User: Here is the target, a WXG100 family type VII secretion target from the PVC group: MARAVVDPEELRRFAADLKRFNNDLKGEISSLHHRFVKLGETWQDQEQAKFAEQFEQMIRALAKFADAADKHVPFLLRKAERIKEYLDQR

And here is the starting minibinder: TKDELFKMAFRILKLLQRFIDMASDDEDDDDDEMEETKEFLLKMATANKRPVVAFLDMMMDMMDDDDDDDD

Structure prediction before any mutation:
């Protein structure tokens, strides 16, 4: 008999850690974006335009990552719940 | 204010690194889907370091106000 069944608490813990990290990341992305927009109100030169291009590329990549992580959280949580229900019914 | 942007981007880099450390931790089990999720997100987080580092590098160059790269 294999010991391949994951402990649902480990799965739930990873999902919780991922969710916490993702919330932190989203908050930092939002703050950074807001700060950059505010800077653009008082900083308007050729350097700002170059920063804007690089900044948007960075933000877009970070947002993609946060979205992917956010989609995995409920999947992992549902799996942990199914495993727990299965184990409890035995 | 540019300092503030730099510090905020650096915090994001640190967050990415902390996730990479967490996902690369001793994984020697268990659930294939959890391991696949870790590997997938680890690849994305590592790839996201590049644009963050590029932005930080650009900020450092402009804060030095140095573009005397004449050949």
């Amino acid at each position: 008999m294999a010991r391949a069944v994951v402990d649902p608490e480990e799965l739930r813990r990873f999902a919780a850690d991922l969710k916490r990290f993702n919330n932190d990341l989203k908050g930092e992305i939002s703050s950074l974006h807001h700060r950059f927009v505010k800077l653009g109100e008082t900083w308007q030169d050729q350097e700002q335009a170059k920063f804007a291009e690089q900044f948007e590329q960075m933000i877009r990549a970070l947002a993609k990552f946060a979205d992917a992580a956010d989609k995995h959280v409920p999947f992992l949580l549902r799996k942990a719940e199914r495993i727990k229900e299965y184990l409890d019914q035995r | 204010t540019k300092d503030e942007l730099f510090k905020m981007a650096f915090r994001i880099l640190k967050l990415l690194q902390r996730f990479i450390d967490m996902a690369s931790d001793d994984e020697d089990d268990d659930d294939d889907e959890m391991e696949e999720t870790k590997e997938f997100l680890l690849k994305m987080a590592t790839a996201n370091k590049r644009p963050v580092v590029a932005f930080l590098d650009m900020m450092m160059d402009m804060m030095d106000d140095d573009d005397d790269d004449d050949d």

How does it sit?

Advisor: Every structure and binding outcome here is a prediction, with nothing measured. The binder lays two helices along the target's helices. Its Leu5, Ile12, Leu15 and Phe19 meet target residues including Phe36, Leu32 and Phe21, while its second helix runs past target His72, Phe65, Met58 and Phe51. The acidic loop between the binder's helices lies near target Val6, Glu10 and Lys79.

User: What does the swap D29P do to the binder? Asp29 sits near the like charge of target Glu10.

Advisor: Predicted binding is unchanged. Pro29 makes no steady contact, and removing the repulsion seems to matter little. The starting sequence remains the working design.

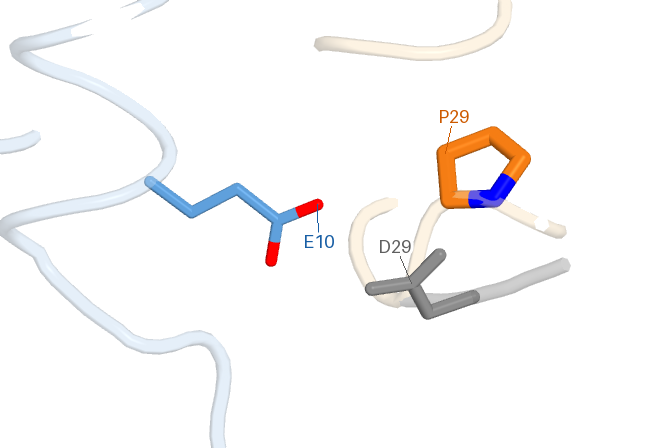
D29P near target Glu10, with the old side chain gray, the new one orange and target residues blue. Each close-up shows one of several predicted models, with close polar atoms joined by dashes; the description keeps to bonds found in a majority of the models.

User: Binder Met59 rests against target Phe51. What about M59F?

Advisor: It performs about the same in silico and is not kept. Phe59 meets the same target ring, so either hydrophobic side chain appears to serve.

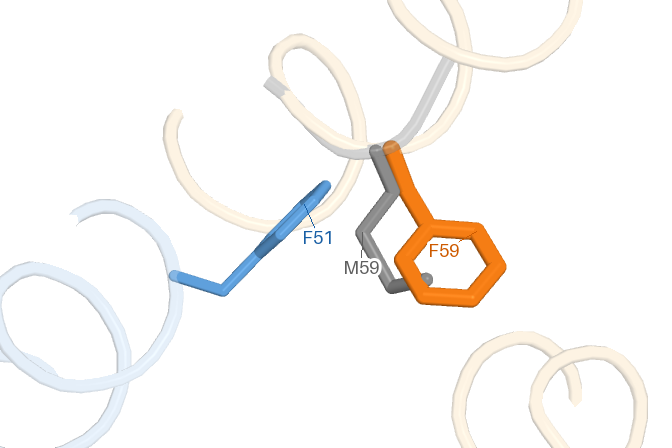
M59F beside target Phe51.

User: And L41Y with A45R? Leu41 touches target Leu18, Phe65, Ala68 and Ala69, and Ala45 touches target Phe65.

Advisor: The pair is predicted to diminish binding sharply, and no reliable pose emerges. Both swaps bring bulk and polarity to a hydrophobic patch, but this step cannot separate their effects.

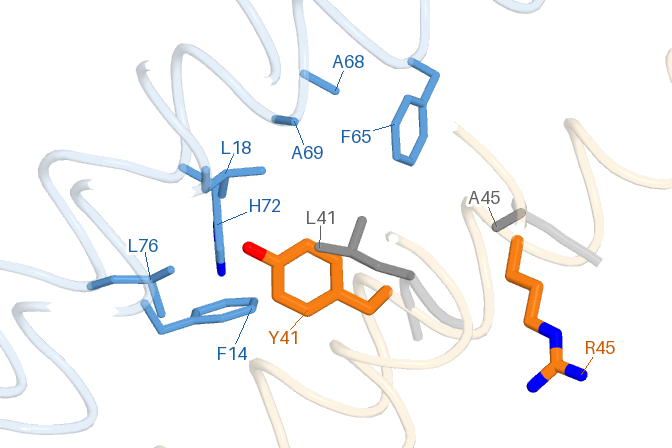
L41Y and A45R, with target residues including Leu18, Phe65, Ala68 and Ala69.

User: What about A45R alone, at that contact with target Phe65?

Advisor: Predicted binding is again much weaker, with no trustworthy pose. Arginine is enough to do the damage, probably because it is too long and charged for the space. The effect of L41Y stays unknown.

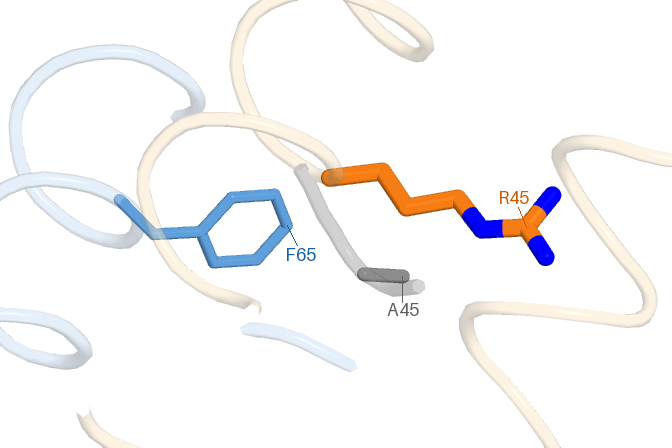
A45R beside target Phe65.

User: And A45S in the same spot?

Advisor: This leaves predicted binding about level, so alanine stays. Ser45 only grazes target Phe65, suggesting that slight polarity is tolerable if the side chain is small.

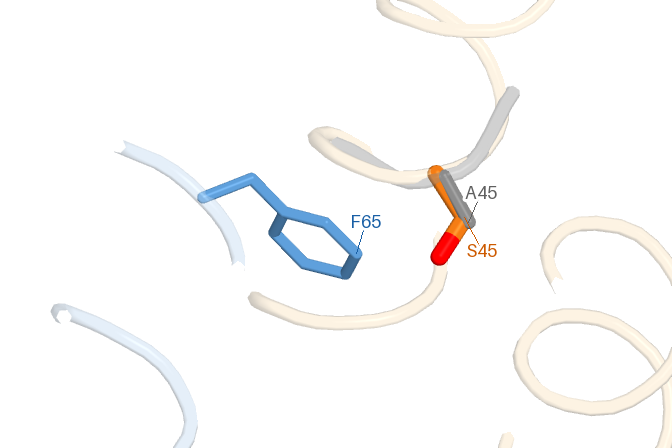
A45S beside target Phe65.

User: Next are F19R and F55K. Phe19 lies against target Leu18, Phe21 and Phe65, and Phe55 against target Gln54, Phe55 and Met58.

Advisor: Together they underperform badly in silico, and the pose becomes uncertain. Trading rings for charges in largely hydrophobic surroundings is the likely cost, though neither swap can be singled out.

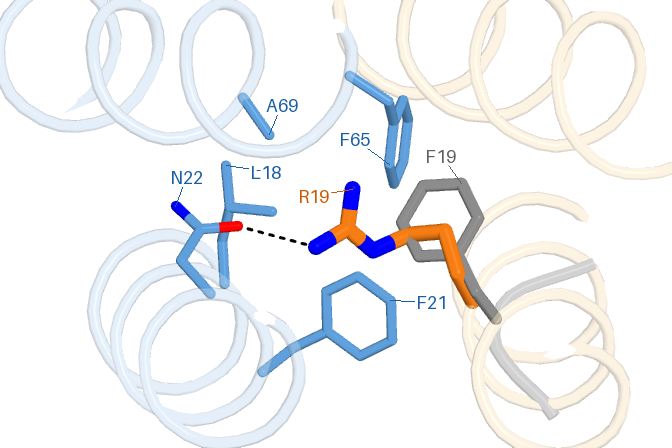
F19R, with target residues including Leu18, Phe21 and Phe65.

User: What does F55W do at the second of those sites?

Advisor: Predicted binding holds steady, and the swap is set aside. Trp55 keeps the old contacts and reaches target Phe36, but the binder's first helix loses its touch on target Trp43, among others. Gains and losses may cancel.

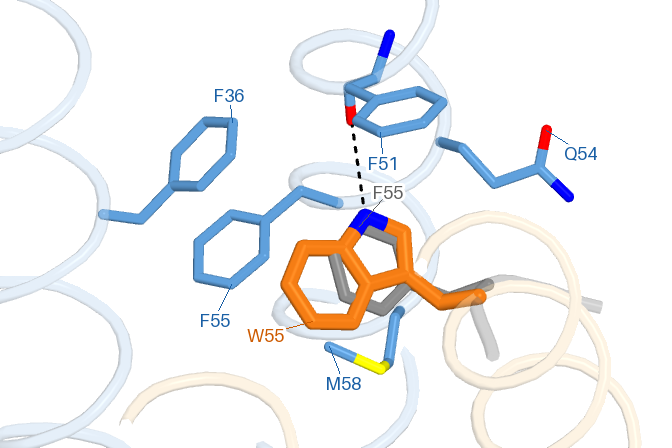
F55W among target Phe36, Phe51, Gln54, Phe55 and Met58.

User: Binder Thr1 just brushes target Arg35 and Leu39. How does T1Y fare?

Advisor: There is no real change in silico. Tyr1 settles against target Leu39, but a contact at the chain's tip seems worth little. The working design is still the original.

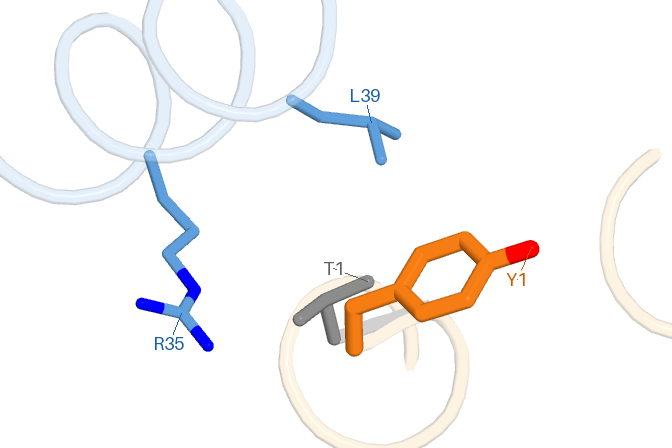
T1Y near target Arg35 and Leu39.

User: Asp28, in the binder's loop, has no consistent partner. What about D28M?

Advisor: D28M is predicted to boost binding and enters the working design. Met28 lies against target Val6, Glu10, Leu11 and Phe14, and binder Met34 gains target Leu76. A flexible, nonpolar side chain probably covers a hydrophobic patch that aspartate left unused.

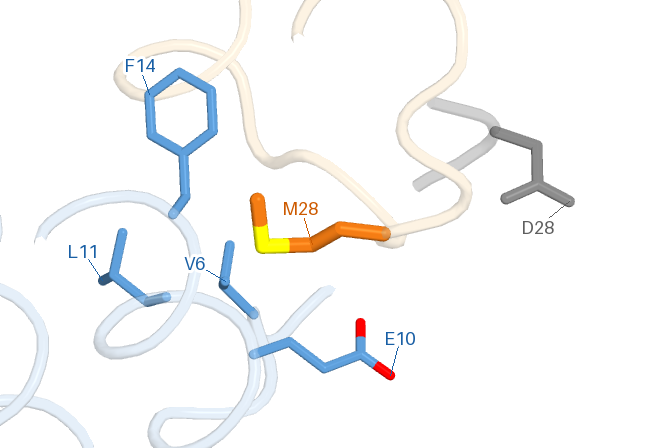
D28M with target Val6, Glu10, Leu11 and Phe14, the old binder laid onto the new pose.

User: How about T37R with K38Y? Thr37 touches target His72, and Lys38 touches target Phe14.

Advisor: Predicted binding is greatly reduced. Both positions keep their partners and Arg37 adds target Phe75, but binder Met28 loses target Val6 and Glu10. The added bulk may displace the loop, though either swap could be responsible.

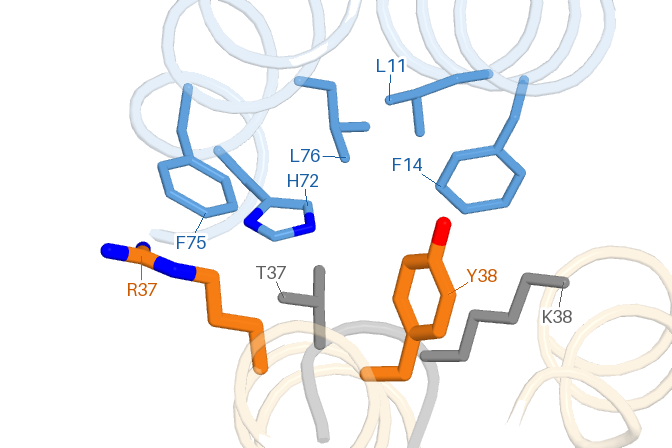
T37R and K38Y, with target residues including Phe14, His72 and Phe75.

User: And E27N? Glu27 is a loop residue without a lasting target contact.

Advisor: It makes no appreciable difference to predicted binding and is dropped. Asn27 merely skims target Glu10, probably too lightly to matter.

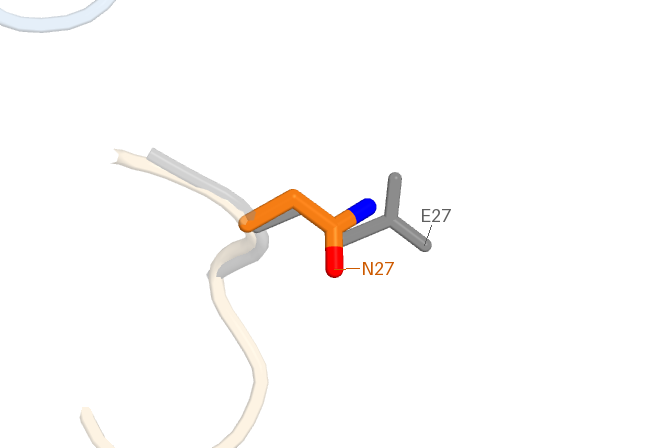
E27N, with no target residue close enough to draw.

User: Thr1 now only grazes target Arg35. What does T1E do?

Advisor: It outperforms the working design in silico and is carried forward. Glu1 also just grazes that arginine, and binder Glu4 loses its salt bridge to it. The contacts do not explain the gain.

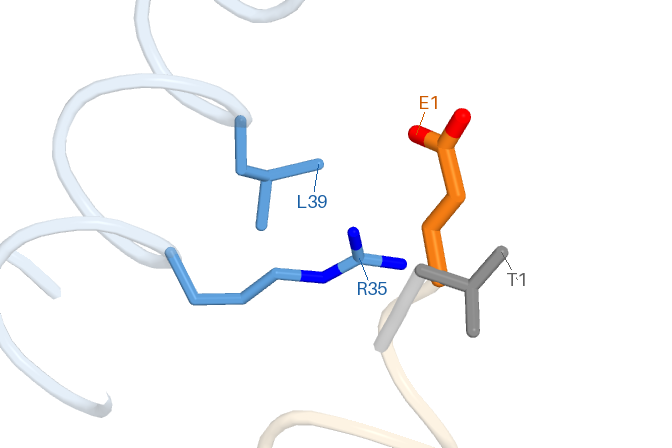
T1E near target Arg35 and Leu39.

User: Binder Asp31 touches target Val6 and forms a salt bridge with target Lys79. What about D31Y?

Advisor: Predicted binding is weaker, so aspartate stays. Tyr31 retains target Val6 but cannot form the salt bridge, and binder Met28 loses target Val6 and Leu11. The acid may help hold the loop in place.

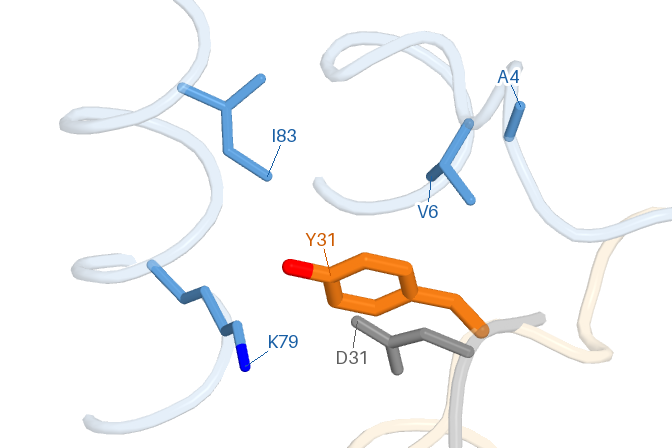
D31Y among target Ala4, Val6, Lys79 and Ile83.

User: Asp29 now lightly brushes target Ala4, Val6 and Glu10. How does D29E do?

Advisor: The two come out about even in silico, and the working design stands. Glu29 reaches target Ala4, apparently too peripheral a contact to help.

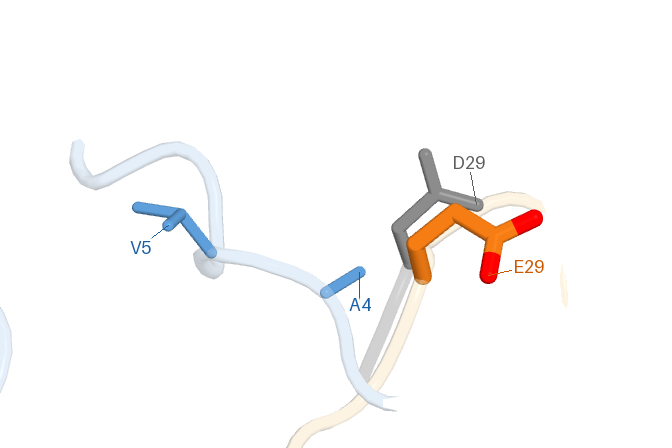
D29E near target Ala4 and Val5.

User: And A54R, where the binder's alanine hardly reaches target Gln54?

Advisor: Predicted binding is unchanged, and the swap is not adopted. Arg54 leans on that glutamine, so this edge position seems to have room for a long side chain without rewarding it.

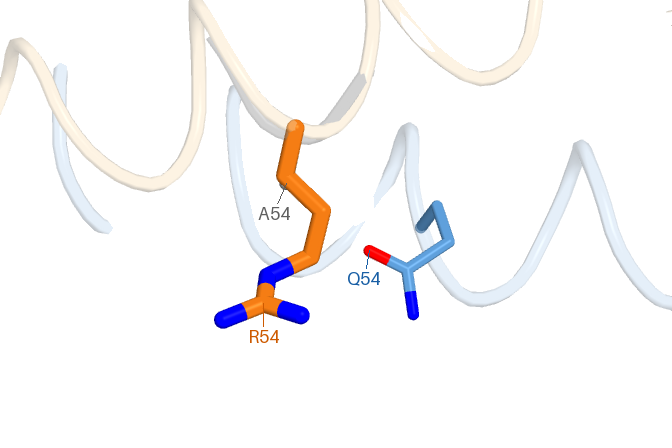
A54R beside target Gln54.

User: What about D29Q with A45F? Asp29 has those faint loop contacts, and Ala45 sits against target Phe65.

Advisor: The combination is predicted to diminish binding severely. Gln29 stays marginal and Phe45 meets target Phe65, while binder Leu16 loses that ring and binder Phe19 loses target Leu18. Crowding at position 45 would fit the arginine and serine results, but this step does not isolate it.

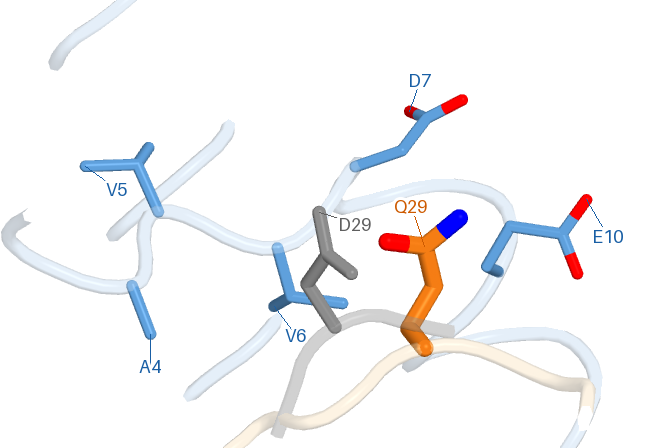
D29Q near target residues including Ala4, Val6 and Glu10.

User: Then E1S with P51L? Glu1 skims target Arg35, and Pro51 touches target Met58.

Advisor: Predicted binding is improved, and both swaps join the working design. Ser1 stays marginal, Leu51 touches target Gln57 as well as Met58, and binder Glu4 regains its salt bridge. Leucine offers more nonpolar surface and suits a helix better than proline, which may help, but the credit belongs to the pair.

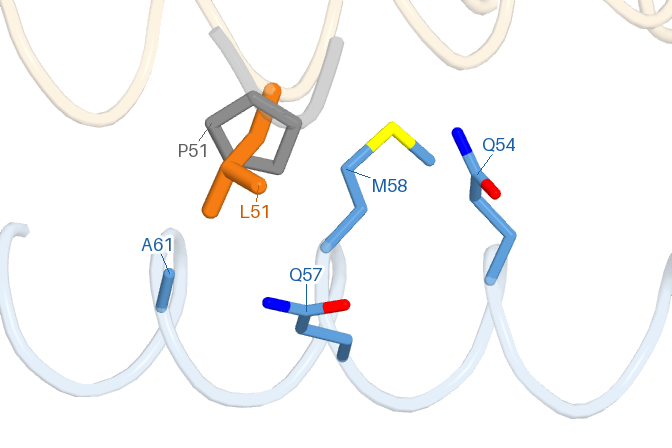
P51L among target Gln54, Gln57, Met58 and Ala61.

User: What does T37S alone do, where threonine rests on target His72?

Advisor: It underperforms by a wide margin in silico. Ser37 hydrogen bonds to the histidine instead of packing against it, and farther along, binder Leu51 and Phe55 lose target Gln57 and Gln54. Threonine's methyl group may help seat the helix, although the contacts hardly account for so large a drop.

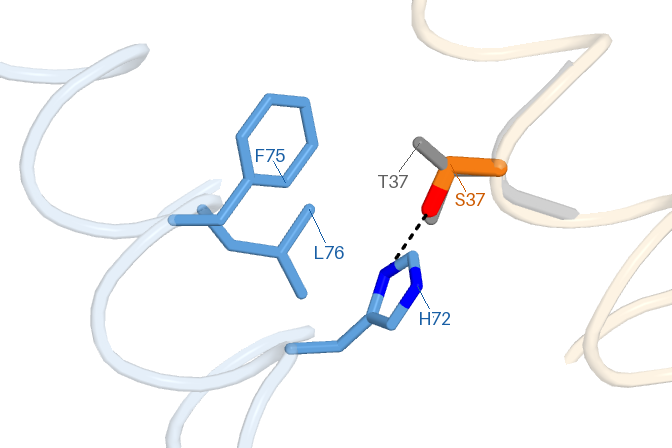
T37S near target His72, Phe75 and Leu76.

User: And E27N on the current working design, where Glu27 still lacks a steady partner?

Advisor: Once more, predicted binding is essentially the same, and glutamate stays. Asn27 again only brushes target Glu10, suggesting that this position contributes little.

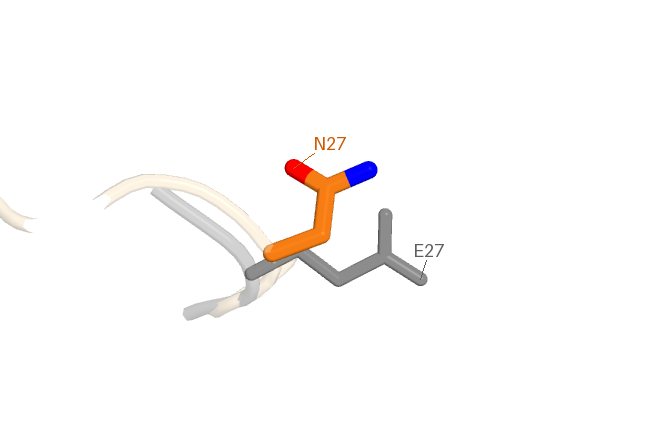
E27N in the binder's loop, with no target residue near enough to show.

User: Which design comes out best overall?

Advisor: The working design, which differs from the start by T1S, D28M and P51L. Its predicted binding is far stronger than the original's, and its interface is modelled with confidence.

Its sequence is: SKDELFKMAFRILKLLQRFIDMASDDEMDDDDEMEETKEFLLKMATANKRLVVAFLDMMMDMMDDDDDDDD

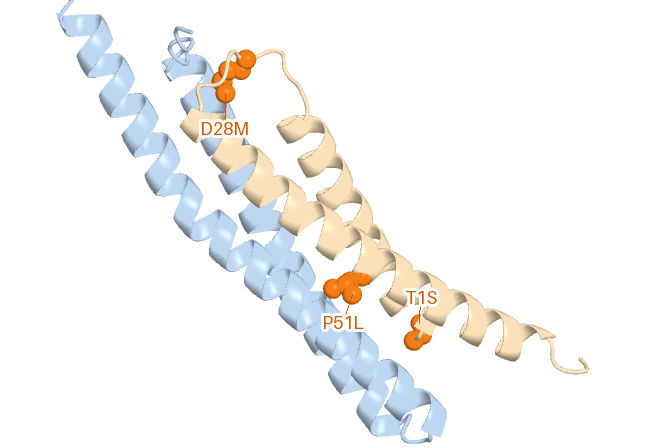
The whole final complex, with the target pale blue, the binder pale orange and side chains that differ from the start as orange spheres.

User: So what does this target want from a binder?

Advisor: The predictions favor a long hydrophobic face. Binder Leu5, Met8, Ile12, Leu15, Leu16 and Phe19 cover target Phe36, Leu32, Phe21 and Phe65, while binder Leu51, Val52, Phe55 and Met59 cover target Met58 and Phe51. Tryptophan at 55 or phenylalanine at 59 is tolerated without gain. In the loop, methionine at 28 is favored, by target Val6 and Glu10, along with aspartate at 31 to pair with target Lys79. Binder Glu4, Arg11 and Glu33 supply further salt bridges, though none is swapped here.

The models also favor threonine at binder position 37, against target His72, and a small side chain at 45, against target Phe65. Positions 27, 29 and 54 appear forgiving. They argue against bulk at 45, serine at 37, tyrosine at 31, and replacing the phenylalanines at 19 and 55 together with charged residues.